Biochemist: The target is 2-iminobutanoate/2-iminopropanoate deaminase from Micrococcales.

Target sequence: MPRKDVNLTPPTESQLYSDAVVANGMVFTTGQMPLDSNWDLIATDFDAQARFVFERLATLLTASGSSPSDVIRLTIYLSDIDNTAALVPQRRAFLGAARPASVIVQTGNFGTPGMFLEVEAIATLTAQL

Starting minibinder: MPVFDLDDEDDRDELRRALDRWLERTRERIARDGVKPWVTAYNPDLGYGVPIDVDPDDRPDDVLRSIREAAARARRRVGASSDRDRLILPGA

Predicted complex (target, then binder):
């Protein structure tokens, strides 16, 4: 099966990554960050950043032929591990009934001041009906 | 998350209703978070999507026409003949 690169915006010539890669019936996403196209933080509030990141992740999975319910591995990077509880509403909304193998990792400060989280996923392709 | 073929007339009423709901939620997100969500017209044959800025106060028909025009421009820019543009409406 040929590999397929998925991007939500046209990739630049200097870009060394794709938003996601589809291979062997699986989807591997890059880390979704709460940043706009200028690499500026989209909001200062944790809840707003989390809503943005999970919505963007869901969009990317959908474009890749997958969905949040197909996620088998979820990796969440937090600048401050004490925000784990505040993340619960957004995780529940994103996952629905799905329960992927999950890990939360405290990274310390991201390169962008005020950025609280980054999320990546591994998923299976959605079964065709 | 609903995904619509932009060229499929069978989806027309459902797409219009979904877009209307998405526009309402977009106005709410701007008020709550100050963040304007964007829509993607994704073409799987291109391997990338086109982000489309949407005025949330525009009528759904005007928004849809704008989306179709942006998707067509992206195809023409790269010489692609595929008409399999898909609209993904986050949070619809």
């Amino acid at each position: 099966m040929p590999r397929k690169d998925v991007n939500l915006t046209p990739p630049t010539e200097s870009q060394l990554y794709s938003d996601a890669v589809v291979a062997n019936g699986m989807v591997f996403t890059t880390g979704q960050m709460p940043l706009d196209s200028n690499w500026d933080l989209i909001a200062t509030d944790f809840d707003a950043q989390a809503r943005f990141v999970f919505e963007r992740l869901a969009t990317l999975l959908t474009a890749s032929g997958s969905s949040p319910s197909d996620v088998i591995r979820l990796t969440i990077y937090l600048s401050d591990i004490d925000n784990t509880a505040a993340l619960v509403p957004q995780r529940r909304a994103f996952l629905g009934a799905a329960r992927p193998a999950s890990v939360i990792v405290q990274t310390g400060n991201f390169g962008t001041p005020g950025m609280f989280l980054e999320v990546e996923a591994i998923a299976t392709l959605t079964a065709q009906l | 998350m609903p995904v619509f073929d932009l060229d499929d007339e069978d989806d027309r009423d459902e797409l219009r209703r979904a877009l209307d709901r998405w526009l309402e939620r977009t106005r709410e997100r701007i008020a709550r978070d100050g963040v304007k969500p964007w829509v993607t017209a994704y073409n799987p044959d291109l391997g990338y999507g086109v982000p489309i800025d949407v005025d949330p106060d525009d009528r759904p028909d005007d928004v849809l026409r704008s989306i179709r025009e942006a998707a067509a421009r992206a195809r023409r820019r790269v010489g692609a003949s595929s008409d399999r543009d898909r609209l993904i409406l986050p949070g619809a």

Structural biologist: Every structure and outcome here is computed, not measured at the bench.

Biochemist: The first candidate changes the binder by M1->H + R29->F + P51->I. What do those residues touch?

Structural biologist: M1 rests on target A58 and T59, R29 in the first helix forms a salt bridge with target E55, and P51 in the second strand meets target T9. The calculation strongly disfavors this candidate and cannot place it reliably. Phenylalanine cannot keep the charge pair, which may contribute, but no change is tested alone.

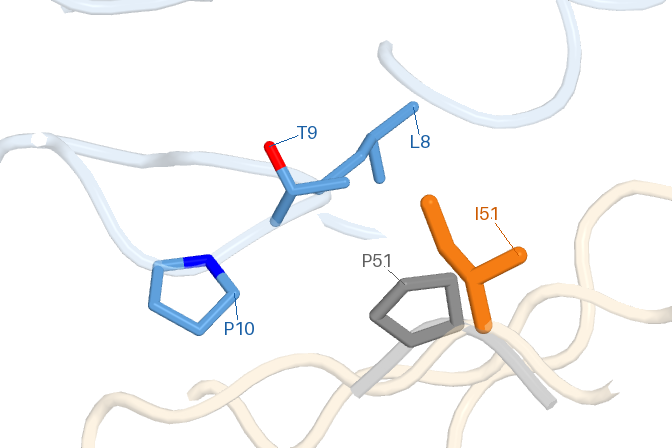
P51->I overlaid on the parent's pose, with the old side chain gray, the new one orange, and target L8, T9 and P10 blue. Each close-up shows one of several predicted models, with close polar atoms joined by dashes; the text follows the consensus of the predictions, so the two can differ.

Biochemist: What about Y42->A + Y48->E + P51->F?

Structural biologist: Y42, in the first strand, lies against target V6 and A63. In the second, Y48 covers target N7, P10 and P11, while P51 touches target T9. The modelled interaction gets much weaker, leaving no dependable arrangement to inspect. Removing two aromatic rings while adding one elsewhere may reshape this face too much.

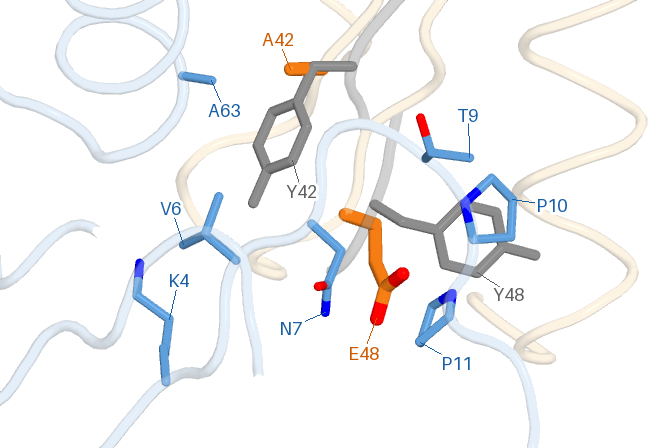
Y48->E and Y42->A, with target residues including V6, N7, P10, P11 and A63.

Biochemist: How does W38->G + P44->F + R65->A fare?

Structural biologist: W38 in the first strand contacts target L8, loop residue P44 grazes target K4, and R65 in the second helix has no consistent target partner. This combination is heavily disfavored by the calculation, and its placement is uncertain. Glycine removes a large nonpolar surface and tends to loosen strands, making it a plausible suspect.

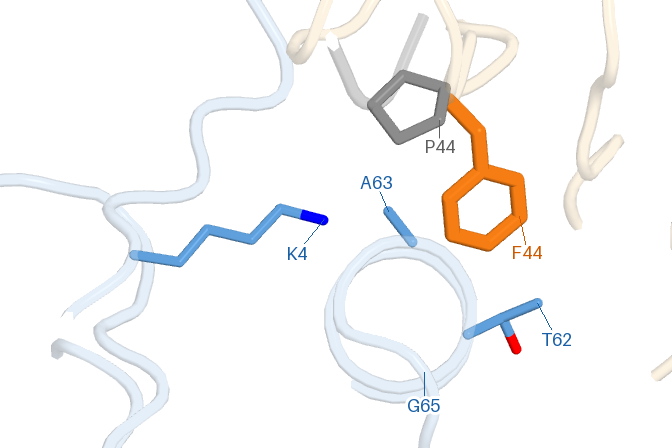
P44->F superimposed on the parent's pose, near target K4, T62, A63 and G65.

Biochemist: And M1->R + V35->R + V50->G?

Structural biologist: M1 sits on target A58 and T59, loop residue V35 nestles against target I42 and F52, and V50 in the second strand brushes target L8. Predicted binding falls sharply, with no trustworthy complex. Two nonpolar contact residues become charged and a strand gains flexibility, any of which could hurt.

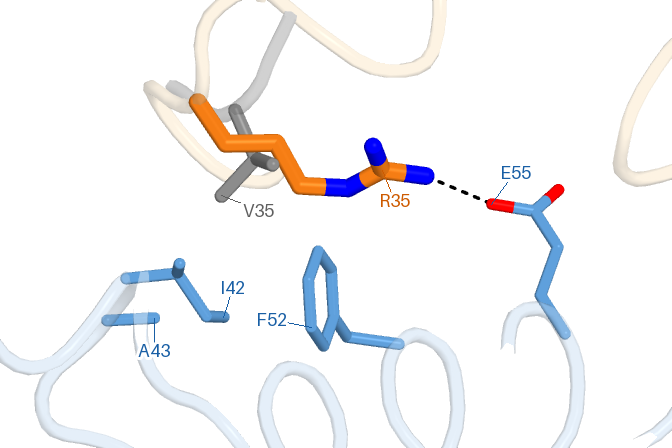
V35->R beside target I42, A43, F52 and E55.

Biochemist: What happens with R29->M + Y48->G + G49->Y?

Structural biologist: R29 pairs with target E55, Y48 lies over target N7, P10 and P11, and G49 in the second strand shares a backbone hydrogen bond with target N7. The result is a far weaker modelled interaction, without a settled binding mode. Methionine has no charge to offer, and tyrosine might crowd the closely paired backbones.

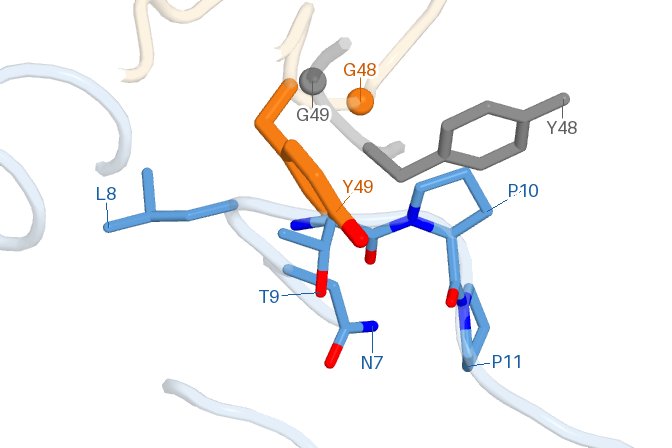
G49->Y and Y48->G overlaid on the parent's pose, along target N7 through P11.

Biochemist: How about M1->D + G49->Y + P90->Y?

Structural biologist: M1 touches target A58 and T59, G49 bonds to target N7, and P90 in the terminal loop leans on target E55. The calculation strongly disfavors it and yields no reliable contacts. Seeing G49->Y again adds suspicion, though its companions also alter interface residues. The starting design remains the parent sequence.

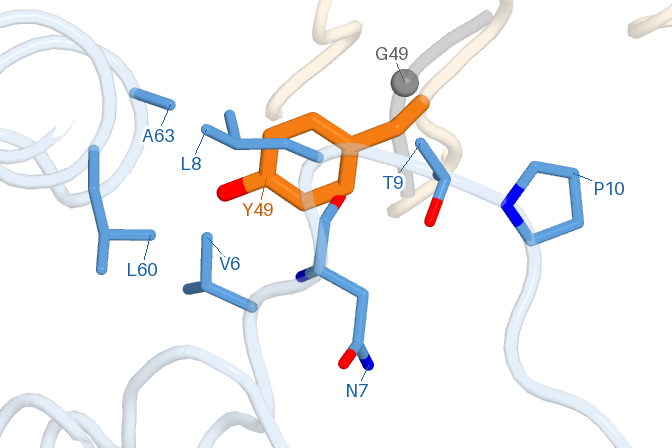
G49->Y placed on the parent's pose, among target V6 through P10, L60 and A63.

Biochemist: What does P51->T do?

Structural biologist: It replaces the second-strand proline resting on target T9. The modelled interaction gets stronger, and this becomes the parent sequence. T51 hydrogen-bonds to the backbone of target L8. Threonine suits a strand and offers a hydroxyl and a backbone NH, both absent from proline, which probably helps it fit the target's exposed backbone. Elsewhere, binder W38 gains packing against target F52, E55 and T59, while binder R32, V35 and P90 lose packing against target R51, F52 and E55, respectively.

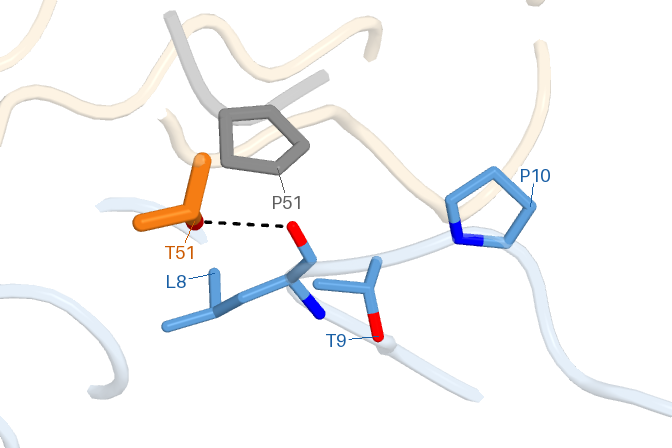
P51->T next to target L8, T9 and P10.

Biochemist: From that parent, what about E9->D + T40->V + D45->E?

Structural biologist: T40 in the first strand contacts target L8 and T59. Neither E9 in the first helix nor loop residue D45 regularly reaches the target. The modelled interaction is essentially unchanged, so the parent sequence stays. V40 only skims the same partners. Binder R32 and V35 recover their lost packing, but W38 loses target E55, and V50 loses a backbone bond to target L8. These shifts may cancel.

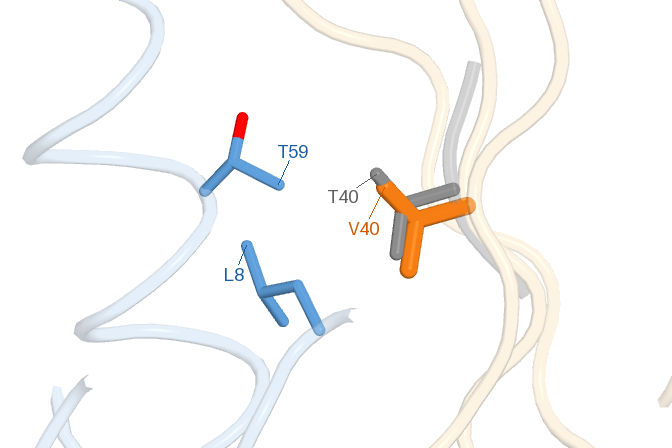
T40->V with target L8 and T59.

Biochemist: How does W38->N + P44->W + V50->F compare?

Structural biologist: W38 now lies across the target helix at F52, E55, R56 and T59. The backbone of P44 bonds to target K4, and V50 pairs with the backbone of target L8 while touching target P10. This candidate is strongly disfavored, with no convincing predicted complex. Small, polar asparagine probably cannot replace the broad indole ring, and the added aromatics may cause crowding.

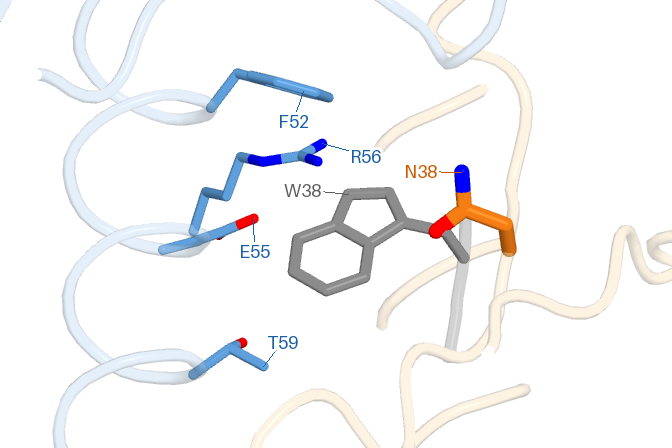
W38->N facing target F52, E55, R56 and T59.

Biochemist: And I30->L + T40->V + D45->E?

Structural biologist: Only T40 has lasting contacts, with target L8 and T59. I30 in the first helix and D45 have none. The calculation favors this candidate, and all three changes enter the parent sequence. V40 packs against target L8, while L30 and E45 still lack steady partners. Binder T51 adds a backbone-to-backbone bond with target L8, R32 and V35 regain target R51 and F52, and W38 loses target E55. The same two changes were neutral alongside E9->D, so either L30 helps indirectly or D9 masked a benefit.

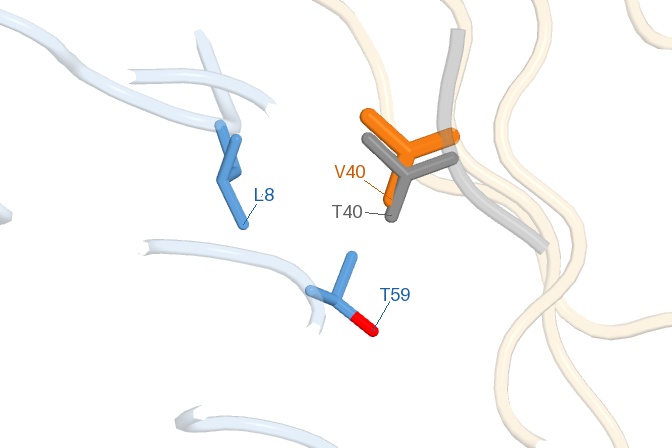
T40->V alongside target L8 and T59.

Biochemist: What about P44->L alone?

Structural biologist: In this parent, the loop proline only brushes target K4. The modelled interaction becomes much weaker, and the change is dropped. L44 finds no stable partner, binder M1 loses target A58 and T59, and binder V35 loses target I42. Those scattered losses suggest that, in this background, proline's rigidity helps position the binder.

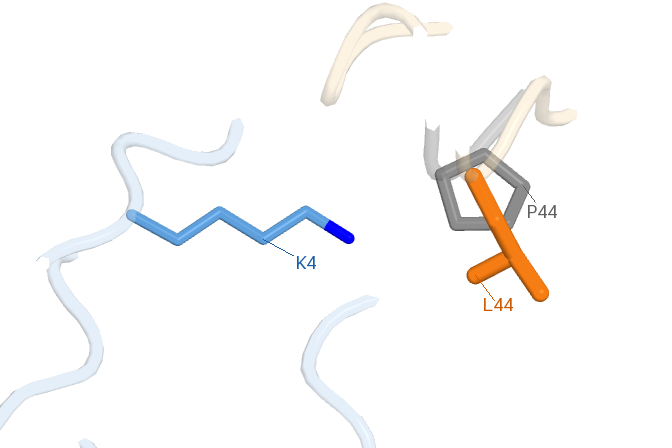
P44->L near target K4.

Biochemist: And D53->E alone?

Structural biologist: D53 sits in the second strand without a persistent target contact. The calculation shows no real preference, so the parent sequence is kept. E53 is similarly unengaged, although binder R77 picks up target P10. Lengthening a side chain with no target partner, while keeping its charge, probably matters little.

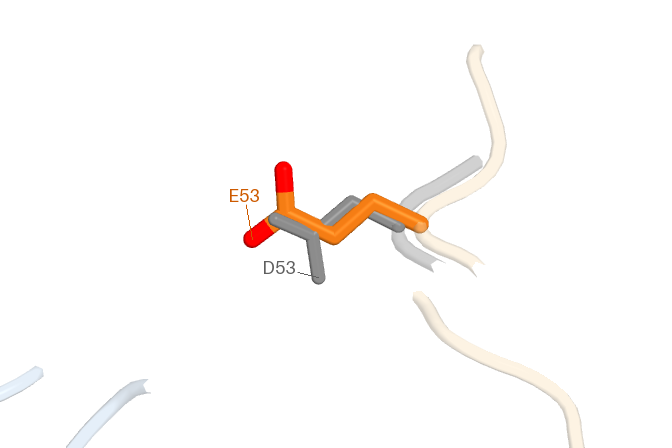
D53->E, with no target residue near enough to draw.

Biochemist: What comes of W38->I + Y48->M + G49->A?

Structural biologist: W38 covers target F52, R56 and T59, Y48 meets target N7, P10 and P11, and G49 pairs with the backbone of target N7. Predicted binding is far weaker, and the binder's position is unresolved. Isoleucine may be too small to span the helix, and even a methyl might crowd position 49, but their effects cannot be separated.

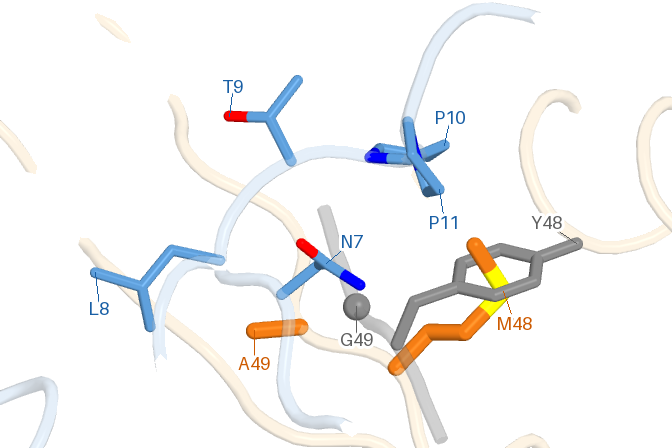
G49->A and Y48->M along target N7 through P11.

Biochemist: How about V35->R + V50->L + T51->R?

Structural biologist: V35 contacts target I42 and F52. V50 and T51 both hydrogen-bond to the backbone of target L8, and V50 also touches target P10. The calculation heavily disfavors this set and gives no credible arrangement. Arginine seems poorly matched to the nonpolar patch, and replacing two beta-branched strand residues may loosen the backbone pairing.

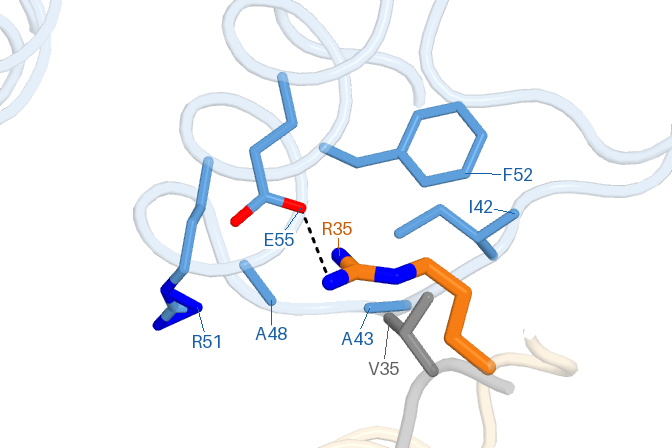
V35->R amid target I42, A43, A48, R51, F52 and E55.

Biochemist: What happens with P44->L + Y48->E + V78->G?

Structural biologist: P44 grazes target K4, Y48 covers target N7, P10 and P11, and loop residue V78 has no regular target contact. The modelled interaction gets stronger, making this the parent sequence. L44 bonds through its backbone to target K4 and rests on target S64, while E48 only skims target N7. Binder W38 regains target E55, but Y42 loses target V6 and V50 loses target P10. Since P44->L alone is strongly disfavored, its effect apparently depends on one or both companions. The contacts do not explain how.

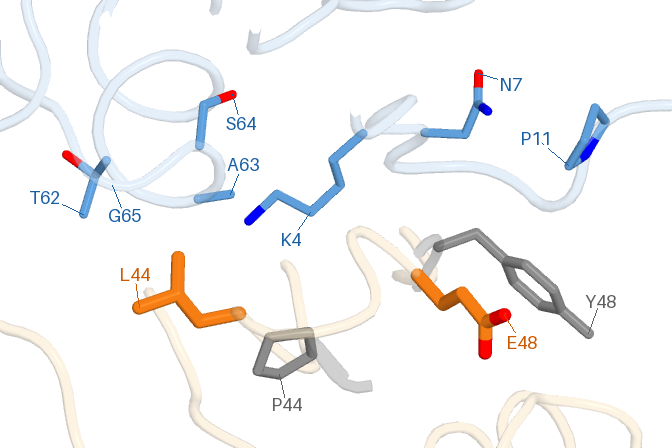
P44->L and Y48->E, with target residues including K4, N7, P11 and S64.

Biochemist: And R25->E + D53->E + D85->L?

Structural biologist: D53 lightly touches target S37, while R25 in the first helix and loop residue D85 have no steady target partners. The candidate is strongly disfavored by the calculation and cannot be positioned with confidence. Direct contacts do not account for that. Reversing one charge and removing another might disturb the binder's own fold.

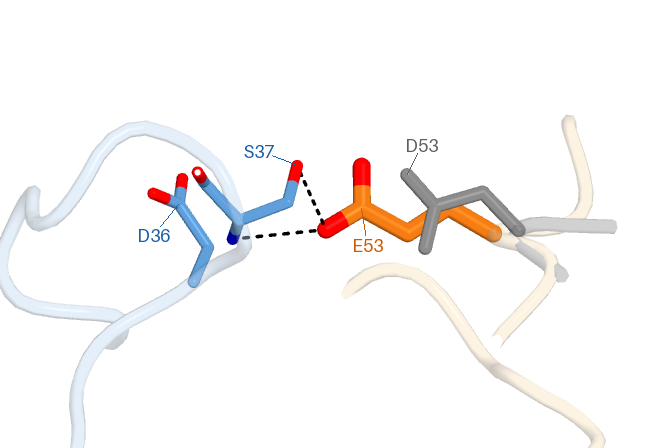
D53->E near target D36 and S37.

Biochemist: How does W38->G + G49->A + G91->I fare?

Structural biologist: W38 spans target F52, E55, R56 and T59. Through their backbones, G49 bonds to target N7 and loop residue G91 to target E55. The modelled interaction weakens greatly, with no dependable placement, so the parent sequence stands. Losing the indole while enlarging two hydrogen-bonding glycines could undermine several contact regions together.

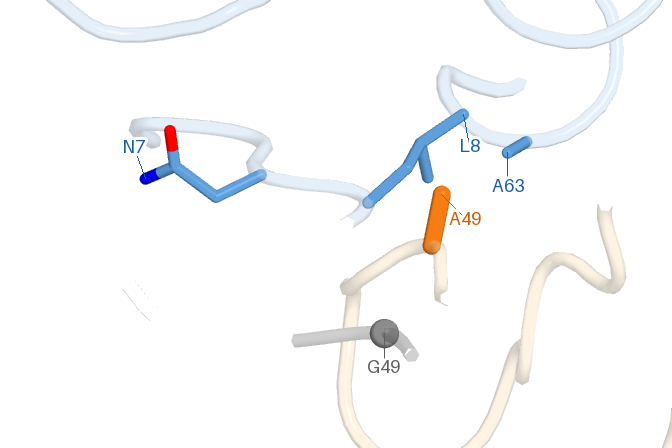
G49->A overlaid on the parent's pose, beside target N7, L8 and A63.

Biochemist: Which design comes out best overall?

Structural biologist: The one carrying I30->L + T40->V + P44->L + D45->E + Y48->E + P51->T + V78->G. Its modelled interaction is far stronger than the starting design's, and its interface is confidently predicted.

Final sequence: MPVFDLDDEDDRDELRRALDRWLERTRERLARDGVKPWVVAYNLELGEGVTIDVDPDDRPDDVLRSIREAAARARRRGGASSDRDRLILPGA

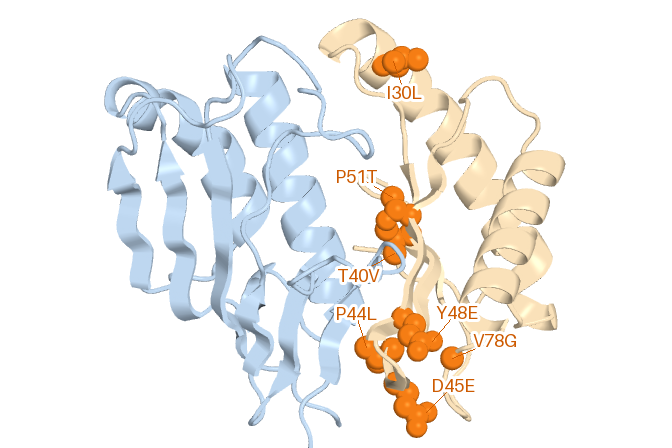
The whole final complex, with the target pale blue, the binder pale orange, and side chains that differ from the start as orange spheres.

Biochemist: So what does this target want from a binder?

Structural biologist: The predictions favor a binder strand paired with the backbone of target N7 and L8, using glycines at 47 and 49 and threonine at 51. That threonine is the only change favored on its own.

They also favor nonpolar coverage around the target helix: a broad aromatic at binder W38 across target F52, E55, R56 and T59, a compact V35 on target I42 and F52, and V40 on target L8 and T59. Binder M1, Y42 and I88 extend this over target A58, T59, T62 and A63. Complementary charges accompany the packing, with binder R29 opposite target E55 and binder D33 opposite target R51.

The calculation disfavors candidates that shrink binder W38, enlarge G49, put arginine at 35, replace V50 or remove the charge at 29, though all those warnings come from combined changes. The ring at binder position 48 can be spared in the final background. Leucine at 44 is favored only together with Y48->E + V78->G, so the predictions support keeping proline there unless those changes come with it.